# Side-chain changes in an antibody Fv against a YlxR family protein

The target is a YlxR family protein from Mesomycoplasma: MKNNKSYSRKCIFTGEILEIDKLLRFTKNKSNIVIFDKDKNLQGRGSYLKNDFEIVTKALDKKSFNRSFKMNISKENYEELRKEVILFYGKN

The starting antibody Fv has a heavy chain (HC) and a light chain (LC): VH: EVQLVESGGGLVQPGGSLRLSCAASGFTSDDFRMHWVRQAPGKGLEWVAYIKGDGIFTSYADSVKGRFTISADTSKNTAYLQMNSLRAEDTAVYYCARIDIDDDDDDVDVDPQGFAYWGQGTLVTVSS VL: DIQMTQSPSSLSASVGDRVTITCRASQSVYRYLAWYQQKPGKAPKLLIYSASTLQSGVPSRFSGSRSGTDFTLTISSLQPEDFATYYCQQQYELPLTFGQGTKVEIK

Backbone model:
């Protein structure tokens, strides 16, 4: 079956509209904690960043999820996300 | 109705500076985004710079990096292009342009966009 | 950077002709391709976005198509107001890049 299943989302930091395979997904759980959804299979409202280490890092520095999820996200949550991003890109 | 209006063009000597403005009106979103595109006389279109927000993210064409600075005052819906160390090859009509999309839910499918809105252009001439 | 190679650079045609302009991307840009019309002294006007989606208010004689990295703008029956220069543009990644343009002239 030939079917175009690609879809696009806006990168919340750059404003670029990109194919889903060029984006990283983040979601907020029931405890209002932002989770890095590496496999794009978690439930919940998603927020997307361009799959680029520098872009993701800048977005975390600028607390970009606060606007996207419409709440203040804790510093501890951003620190954890940063650690996960560094590990994801293999930058120990 | 949506409008983009450029201003600030003029004649300047090589090595000089100019500051262009692009005033936007008619947009409902506070998620400000703007591009600058230029066109040398008799030539094609060249993308120059992009800004999101009040400068949270910016990007430049290689031909202008280090010489041009894009900025914005989002309370005035206005973007600026500070052009320094101007060269003869910077002579062009400068347009501001942007896509149609307003601030939406970050978790929806969004078609790729084109520049639906353009200003009238402002002429910059760099000549001794 | 993604290069957009547009052809032809110019063409001559008569009212009523079918006109085809092509644009090739140096790498995949998916459907992130726009087409613009520009008349002398005026800003460009968006015709097509997302490779094949017609912008609101643009006549249905304009259409766009994609085959891999090759994109085509077609005017099914050229009208007097269609004599202009046409540009493609990729919107897939920064820096955004335009084709060099195709001037459509009256024969």
């Amino acid at each position: 079956m030939k079917n175009n299943k690609s879809y696009s989302r806006k990168c919340i930091f750059t404003g670029e509209i990109l194919e889903i395979d060029k984006l990283l997904r983040f979601t907020k759980n029931k405890s209002n904690i932002v989770i890095f959804d590496k496999d794009k299979n978690l439930q919940g409202r998603g927020s997307y960043l361009k799959n680029d280490f520098e872009i993701v890092t800048k977005a975390l520095d600028k607390k970009s999820f606060n606007r996207s999820f419409k709440m203040n996200i804790s510093k501890e949550n951003y620190e954890e996300l940063r650690k996960e991003v560094i590990l994801f890109y293999g930058k120990n | 109705e949506v409008q983009l209006v450029e201003s600030g063009g003029g004649l300047v000597q090589p090595g000089g500076s100019l500051r262009l403005s692009c005033a936007a009106s008619g947009f409902t979103s506070d998620d400000f985004r703007m591009h600058w595109v230029r066109q040398a006389p008799g030539k094609g279109l060249e993308w120059v710079a992009y800004i999101k927000g009040d400068g949270i993210f910016t990007s430049y064409a290689d031909s202008v990096k280090g010489r041009f600075t894009i900025s914005a005052d989002t309370s005035k819906n206005t973007a600026y292009l500070q052009m320094n160390s101007l060269r003869a090859e910077d002579t062009a009509v400068y347009y501001c342009a942007r896509i149609d999309i307003d601030d939406d839910d970050d978790d929806v499918d969004v078609d790729p966009q084109g520049f639906a809105y353009w200003g009238q252009g402002t002429l910059v001439t760099v000549s001794s | 950077d993604i290069q957009m190679t547009q052809s032809p650079s110019s063409l001559s045609a008569s009212v009523g002709d079918r006109v085809t302009i092509t644009c090739r991307a140096s790498q995949s840009v998916y459907r992130y391709l726009a087409w613009y019309q520009q008349k002398p002294g005026k800003a460009p006007k968006l015709l097509i976005y997302s490779a094949s989606t017609l912008q609101s208010g643009v006549p249905s004689r304009f259409s766009g198509s994609r085959s891999g990295t090759d994109f085509t703008l077609t005017i099914s029956s050229l009208q007097p107001e269609d004599f202009a220069t046409y540009y493609c543009q990729q919107q897939y990644e920064l820096p955004l890049t335009f084709g060099q343009g195709t001037k459509v002239e009256i024969k």

Residues are numbered sequentially along each chain, without an antibody numbering scheme. Binder residues carry the label HC or LC, and unlabelled residues belong to the target. All structures and binding effects here are computed rather than measured, so they may be mistaken.

## The site

The site centers on two target strands, S8 to K10 and G15 to E19, and the loop between them, which holds I12, F13 and T14. Nearby lie R45, G46 and Y48, with I55 and S68 on helices. The surface offers positive charges at R9, K10 and R45, nonpolar side chains at F13 and I17, and exposed backbone for hydrogen bonding.

In the starting model, the acidic HC CDR3 loop reaches the positive charges, HC CDR2 covers the F13 loop, and the LC meets the stretch from E16 to K22. Each design is compared with the parent sequence, meaning the best design up to that point.

## HC D109H and HC P112L

With HC D109H and HC P112L, the design is expected to be a much weaker binder, and neither change is kept. In the parent sequence, HC D109 rests against Y7 and hydrogen-bonds to the backbone of S8, while HC P112 only grazes S8 and I17. The variant has no reliable modelled pose. Histidine removes a negative charge and leucine frees a backbone that proline restrains, so either could unsettle the loop.

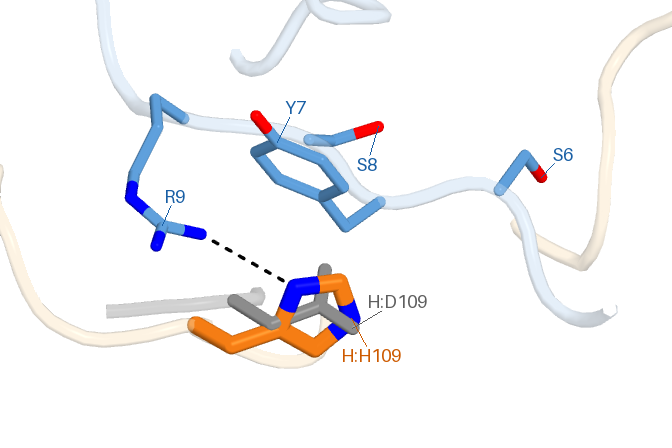
HC D109H near target S6, Y7, S8 and R9, with the old side chain gray, the new one orange and target residues blue. Throughout, dashed lines are the polar contacts of just the one model drawn; the text counts only contacts that most of the models share.

## HC D107Q

HC D107Q is expected to give a weaker binder and is dropped. The aspartate forms a salt bridge with R9, lies against R45, G46 and Y48, and hydrogen-bonds to Y48 and the G46 backbone. The glutamine variant cannot be placed with confidence. An amide can still make hydrogen bonds, but it is longer and uncharged, which probably suits this spot between arginines less well.

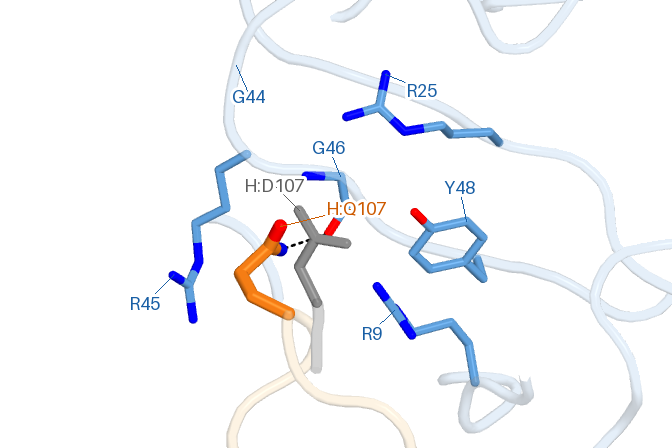
HC D107Q among target R9, R25, G44, R45, G46 and Y48.

## HC D109E

The design with HC D109E is expected to be a stronger binder and becomes the parent sequence. Glutamate keeps the charge and the packing on Y7 but gives up the hydrogen bond to the S8 backbone. Elsewhere, the HC D103 backbone gains a hydrogen bond to K10 and HC D104 pairs with R67, while HC D107 stops packing on Y48. Contacts at HC 109 alone do not explain the gain; the longer side chain may let the loop settle differently.

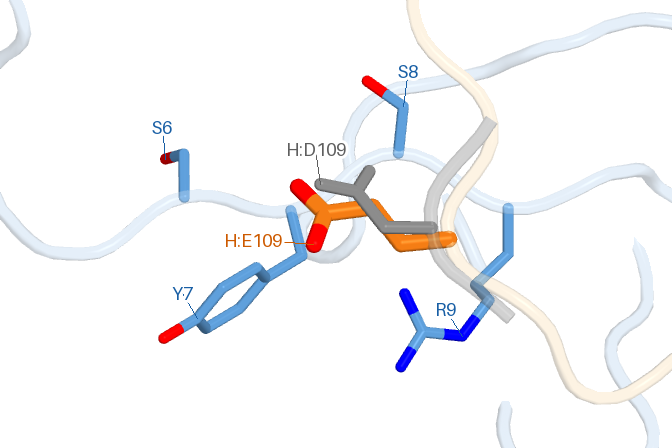
HC D109E beside target S6, Y7, S8 and R9.

## HC V110T

A weaker binder is expected from HC V110T, so valine stays. Both residues pair backbone to backbone with S8 and pack on I17. The threonine variant adds a further backbone hydrogen bond to S8, while LC Y32 loses its own bond to that serine. Threonine has nearly the shape of valine but swaps a methyl for a hydroxyl, likely a poorer neighbor for nonpolar I17.

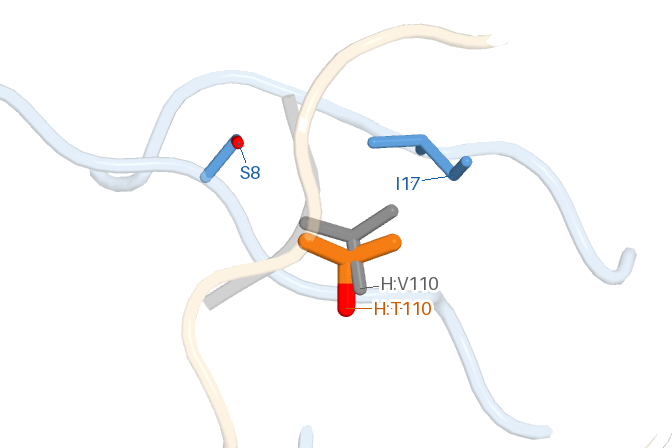
HC V110T with target S8 and I17.

## HC D106T

HC D106T is expected to make a much weaker binder and is set aside. The aspartate pairs with K10, packs on I12 and hydrogen-bonds to S68. No dependable pose emerges with threonine. Its hydroxyl cannot replace a salt bridge, so the lost charge is a plausible cause.

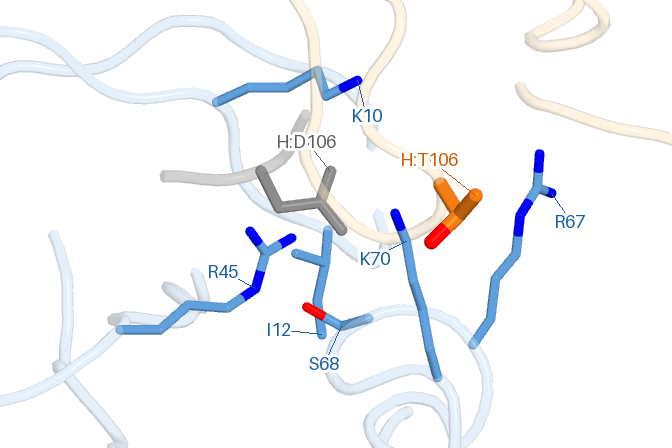
HC D106T, laid onto the pose of the parent sequence, with target K10, I12, R45, R67, S68 and K70.

## HC K52Y

With HC K52Y, the design is expected to be a much stronger binder, and the change is carried forward. The CDR2 lysine packs along F13, T14 and G15 and hydrogen-bonds to the I12 backbone. Tyrosine loses that bond but covers the same residues. HC I101 now touches I17, HC D103 trades its backbone bond to K10 for a salt bridge, and HC D104 parts from R67. A broad ring probably fits this loop better, and removing a positive charge near K10 may also help.

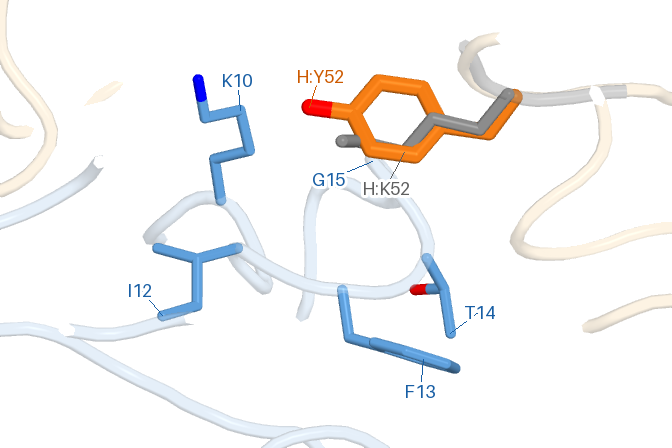
HC K52Y against target K10, I12, F13, T14 and G15.

## HC F57I and LC Y92F

Together, HC F57I and LC Y92F are expected to give a much weaker binder, and both are discarded. HC F57 lies against T14 and I55, whereas isoleucine touches F13 and T14 but misses I55. LC Y92 packs on K22, which phenylalanine scarcely reaches. Elsewhere, the HC D30 backbone gains a hydrogen bond to R67 and HC I56 leaves K62. Each changed position gives up some packing, so the cost cannot be assigned to just one.

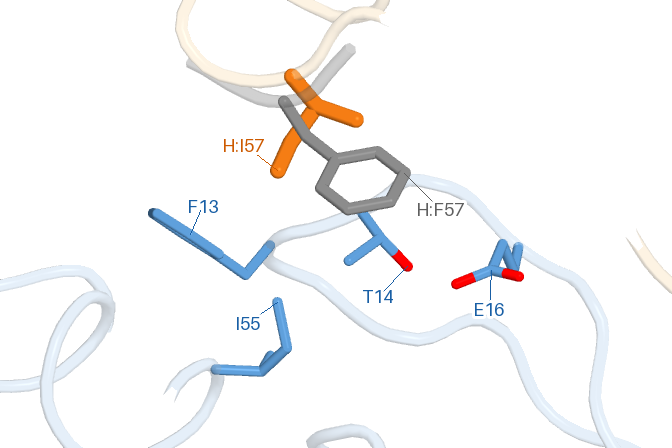
HC F57I near target F13, T14, E16 and I55.

## HC D106L and HC V108L

The design combining HC D106L and HC V108L is expected to be a much weaker binder and is not kept. Leucine at HC 106 merely rests on S68, without the K10 salt bridge, the I12 packing or the S68 hydrogen bond. HC 108 only brushes S8 and R9 as either residue. The contacts and the earlier threonine result point toward the missing aspartate, although HC V108L is not tested alone.

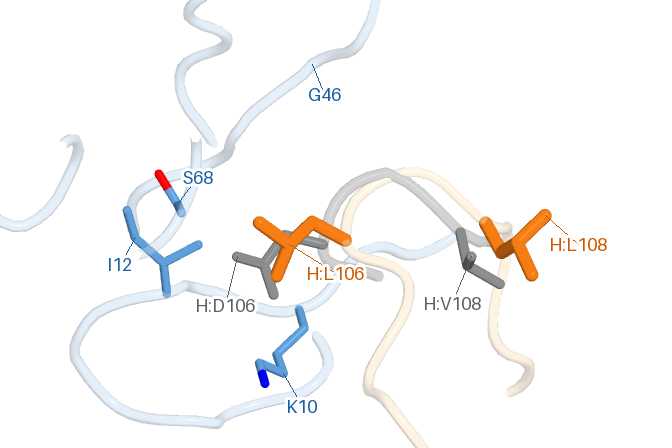
HC D106L and HC V108L with target K10, I12, G46 and S68.

## HC F57E

HC F57E is expected to produce a much weaker binder, so phenylalanine remains. Glutamate still touches T14 but loses I55. HC R33 also loses its hydrogen bond to the G15 backbone, and LC L94 its packing on E16. A carboxylate is a poor substitute for a ring on a nonpolar surface. Since isoleucine also misses I55, reach may matter here as well as nonpolar character.

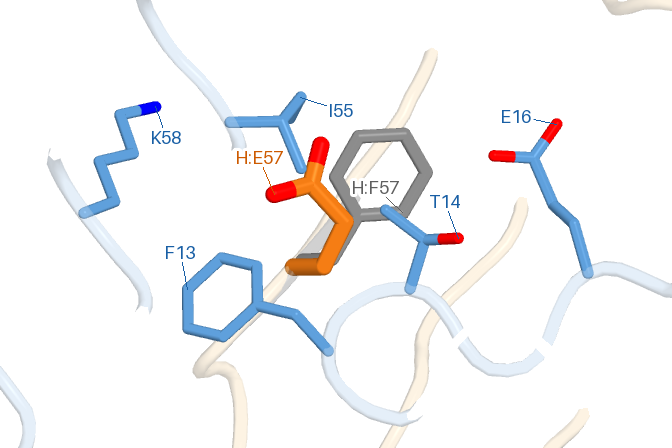
HC F57E with target F13, T14, E16, I55 and K58.

## HC Y50R

A much weaker binder is expected with HC Y50R, and the parent sequence stands. The CDR2 tyrosine hydrogen-bonds to the backbone of T14, while the arginine variant yields no trustworthy pose. Arginine can donate hydrogen bonds, but its flexible, charged side chain may not reproduce the placement of a hydroxyl on a rigid ring.

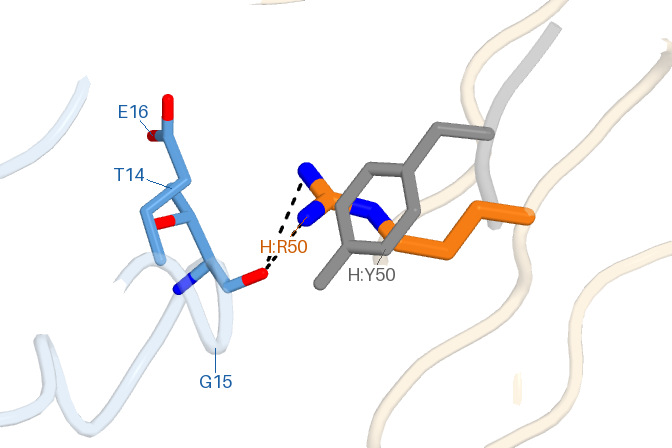
HC Y50R beside target T14, G15 and E16.

## HC Y50P

The HC Y50P design is expected to be a much weaker binder and is dropped. Proline makes no lasting contact with the target, so the bond to the T14 backbone disappears, as does the bond from HC R33 to G15. Proline lacks both the reach and the hydroxyl of tyrosine, and it may also distort the binder's backbone.

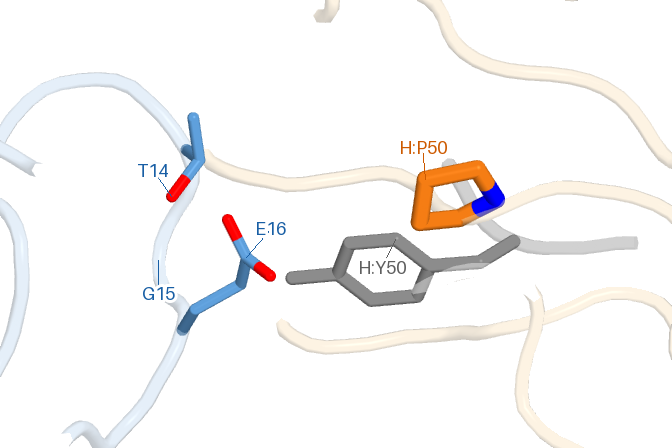
HC Y50P near target T14, G15 and E16.

## HC Y52S

For HC Y52S, the design is expected to be a much weaker binder, so tyrosine stays. Where the ring covers F13, T14 and G15, serine hardly meets F13 and T14. HC D31 loses salt bridges to K10 and R67, and HC I101 leaves I17. New hydrogen bonds from HC E109 to S8 and packing of LC Y92 on E19 do not compensate. Serine retains a hydroxyl, which suggests that the ring's surface is what matters.

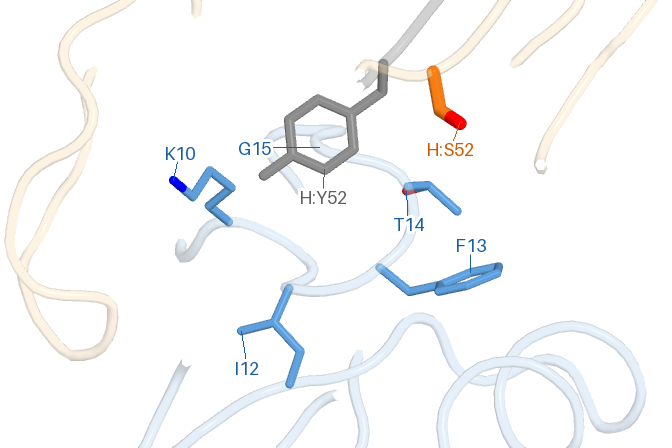
HC Y52S with target K10, I12, F13, T14 and G15.

## HC Y52L and HC V110Q

Pairing HC Y52L with HC V110Q is expected to give a much weaker binder, and neither is retained. Leucine keeps T14 and G15 but loses F13. Glutamine preserves valine's backbone pairing with S8 and contact with I17, and LC R31 gains a salt bridge to E19. Both changes echo earlier setbacks, with less cover for F13 and a polar group beside I17, but their shares cannot be separated.

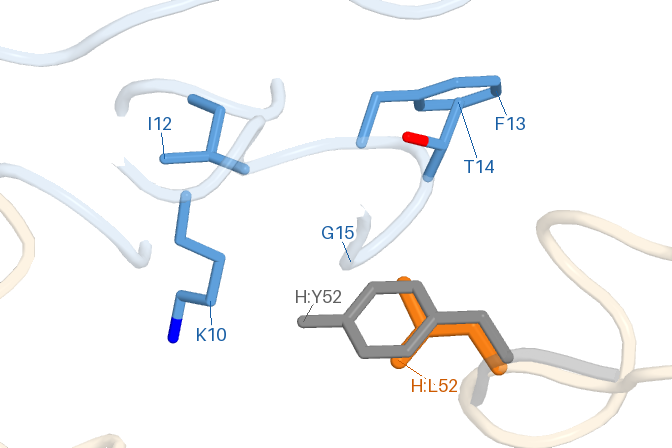
HC Y52L against target K10, I12, F13, T14 and G15.

## HC D103I and LC Y32F

With HC D103I and LC Y32F, the design is expected to be a stronger binder and becomes the parent sequence. HC 103 exchanges its salt bridge with K10 for a backbone hydrogen bond to that lysine and packing on K10 and I17. LC F32 still packs on I17, L18 and E19, without the tyrosine's hydrogen bonds to S8 and the L18 and E19 backbone.

HC Y52 gains a hydrogen bond to K10, while the contacts of HC D31 with R67, HC I56 with K62 and HC I101 with I17 lapse. More nonpolar surroundings for I17 may explain the gain, though neither change is isolated.

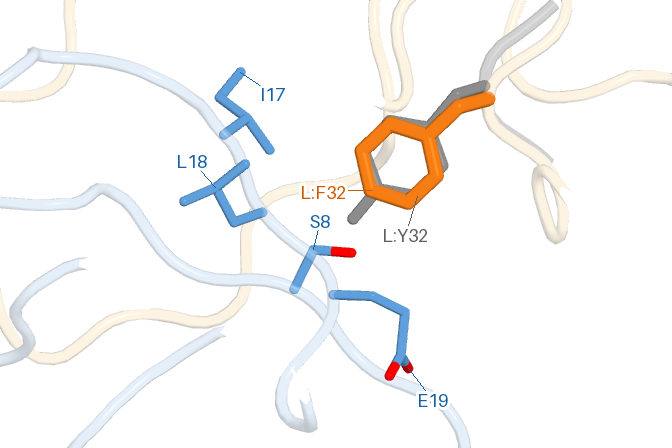
LC Y32F beside target S8, I17, L18 and E19.

## HC Y50N

HC Y50N is expected to yield a much weaker binder and is not adopted. Asparagine is polar but apparently too short to reach the T14 backbone, and it holds no stable target contact. Its neighbors rearrange: HC Y52 loses K10 and F13 and touches E16, HC G53 pairs backbone to backbone with T14, and HC D31 loses its salt bridge to K10. The tyrosine at HC 50 may therefore help position the whole CDR2 loop.

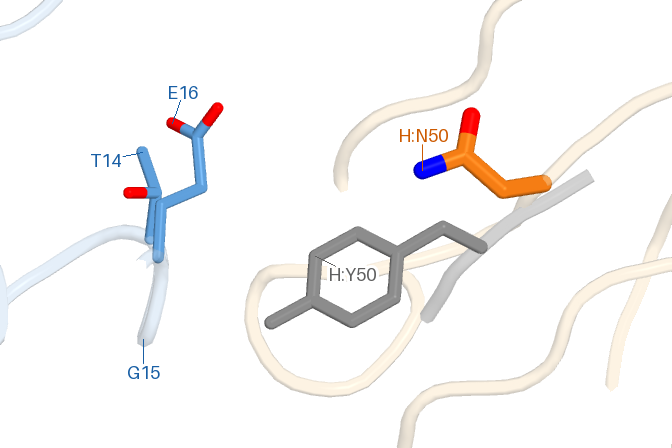
HC Y50N with target T14, G15 and E16.

## HC I56L and LC F32Y

A weaker binder is expected from HC I56L with LC F32Y, and both are left behind. Leucine keeps the isoleucine's packing on F13 and adds K62. LC Y32 packs as phenylalanine does and regains hydrogen bonds to S8 and the E19 backbone, while the LC Y92 backbone loses its bond to K22. These contacts do not readily explain the decline. It fits a preference for phenylalanine at LC 32, but the leucine could also be responsible.

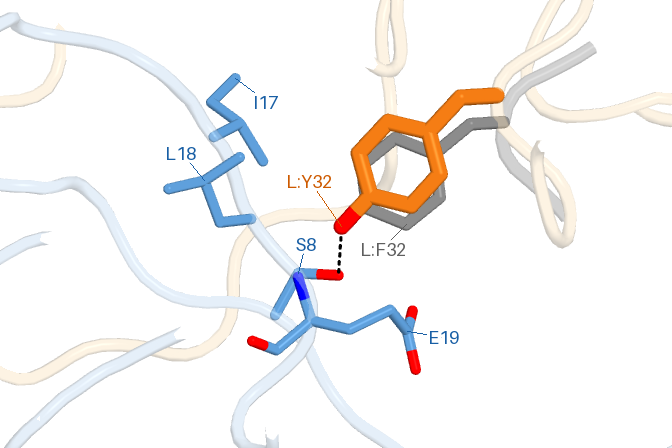
LC F32Y near target S8, I17, L18 and E19.

## HC I56V

The HC I56V design is expected to be about as strong a binder as the parent sequence, which is retained. Both side chains are nonpolar, branch close to the backbone and pack on F13. The extra carbon of isoleucine seems to add little.

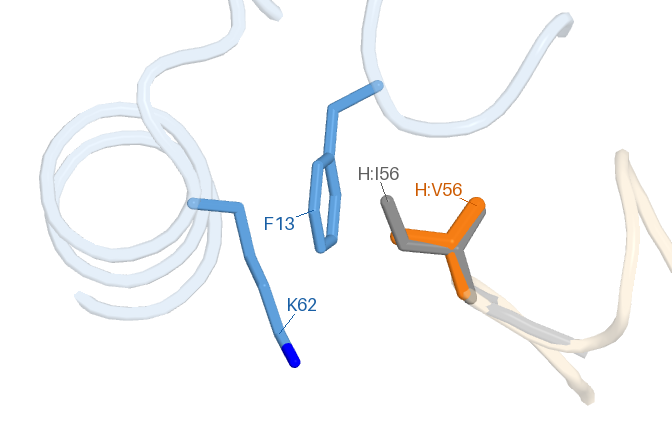
HC I56V with target F13 and K62.

## HC Y50K

With HC Y50K, the design is expected to be a much weaker binder, and tyrosine is kept. The variant has no convincing pose, so nothing is seen to replace the bond to the T14 backbone. Charge alone is an unlikely explanation, because neutral proline and asparagine also fare badly. All the replacements lack the ring and the hydroxyl it positions.

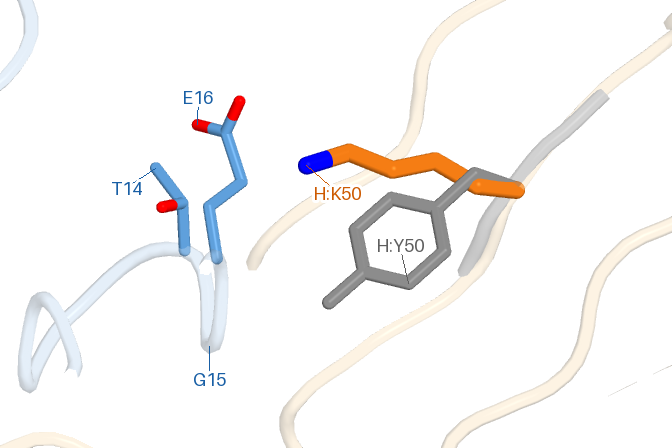
HC Y50K, laid onto the pose of the parent sequence, with target T14, G15 and E16.

## The resulting design

The best design overall carries HC K52Y, HC D103I, HC D109E and LC Y32F: VH: EVQLVESGGGLVQPGGSLRLSCAASGFTSDDFRMHWVRQAPGKGLEWVAYIYGDGIFTSYADSVKGRFTISADTSKNTAYLQMNSLRAEDTAVYYCARIDIDIDDDDVEVDPQGFAYWGQGTLVTVSS VL: DIQMTQSPSSLSASVGDRVTITCRASQSVYRFLAWYQQKPGKAPKLLIYSASTLQSGVPSRFSGSRSGTDFTLTISSLQPEDFATYYCQQQYELPLTFGQGTKVEIK

It is expected to be a much stronger binder than the starting Fv, and its interface is modelled with confidence.

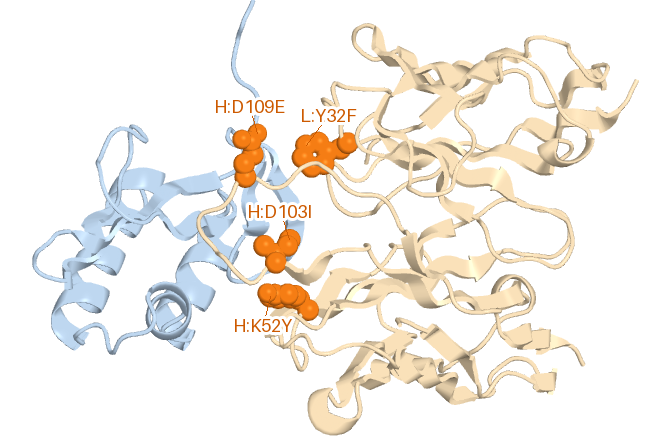
The whole final complex, with the target pale blue, the binder pale orange and side chains that differ from the start as orange spheres.

## What this target wants from a binder

Along the loop from F13 to G15, the predictions favor aromatic side chains: tyrosine at HC 50 to bond with the T14 backbone, tyrosine at HC 52 to cover the loop, and phenylalanine at HC 57 to reach I55. HC 56 accepts isoleucine or valine against F13.

At the basic patch, they favor aspartates at HC 106 and HC 107, paired with K10 and R9, and glutamate over aspartate at HC 109 beside Y7. Around I17 they favor nonpolar residues: valine at HC 110, whose backbone pairs with S8, and isoleucine at HC 103 with phenylalanine at LC 32, supported only as a pair.

The predictions argue against replacing the CDR2 rings with small, aliphatic or charged side chains, neutralizing HC 106 or HC 107, and making HC 110 polar. They also caution against judging a change by its hydrogen bonds alone, since the favored changes often give some up.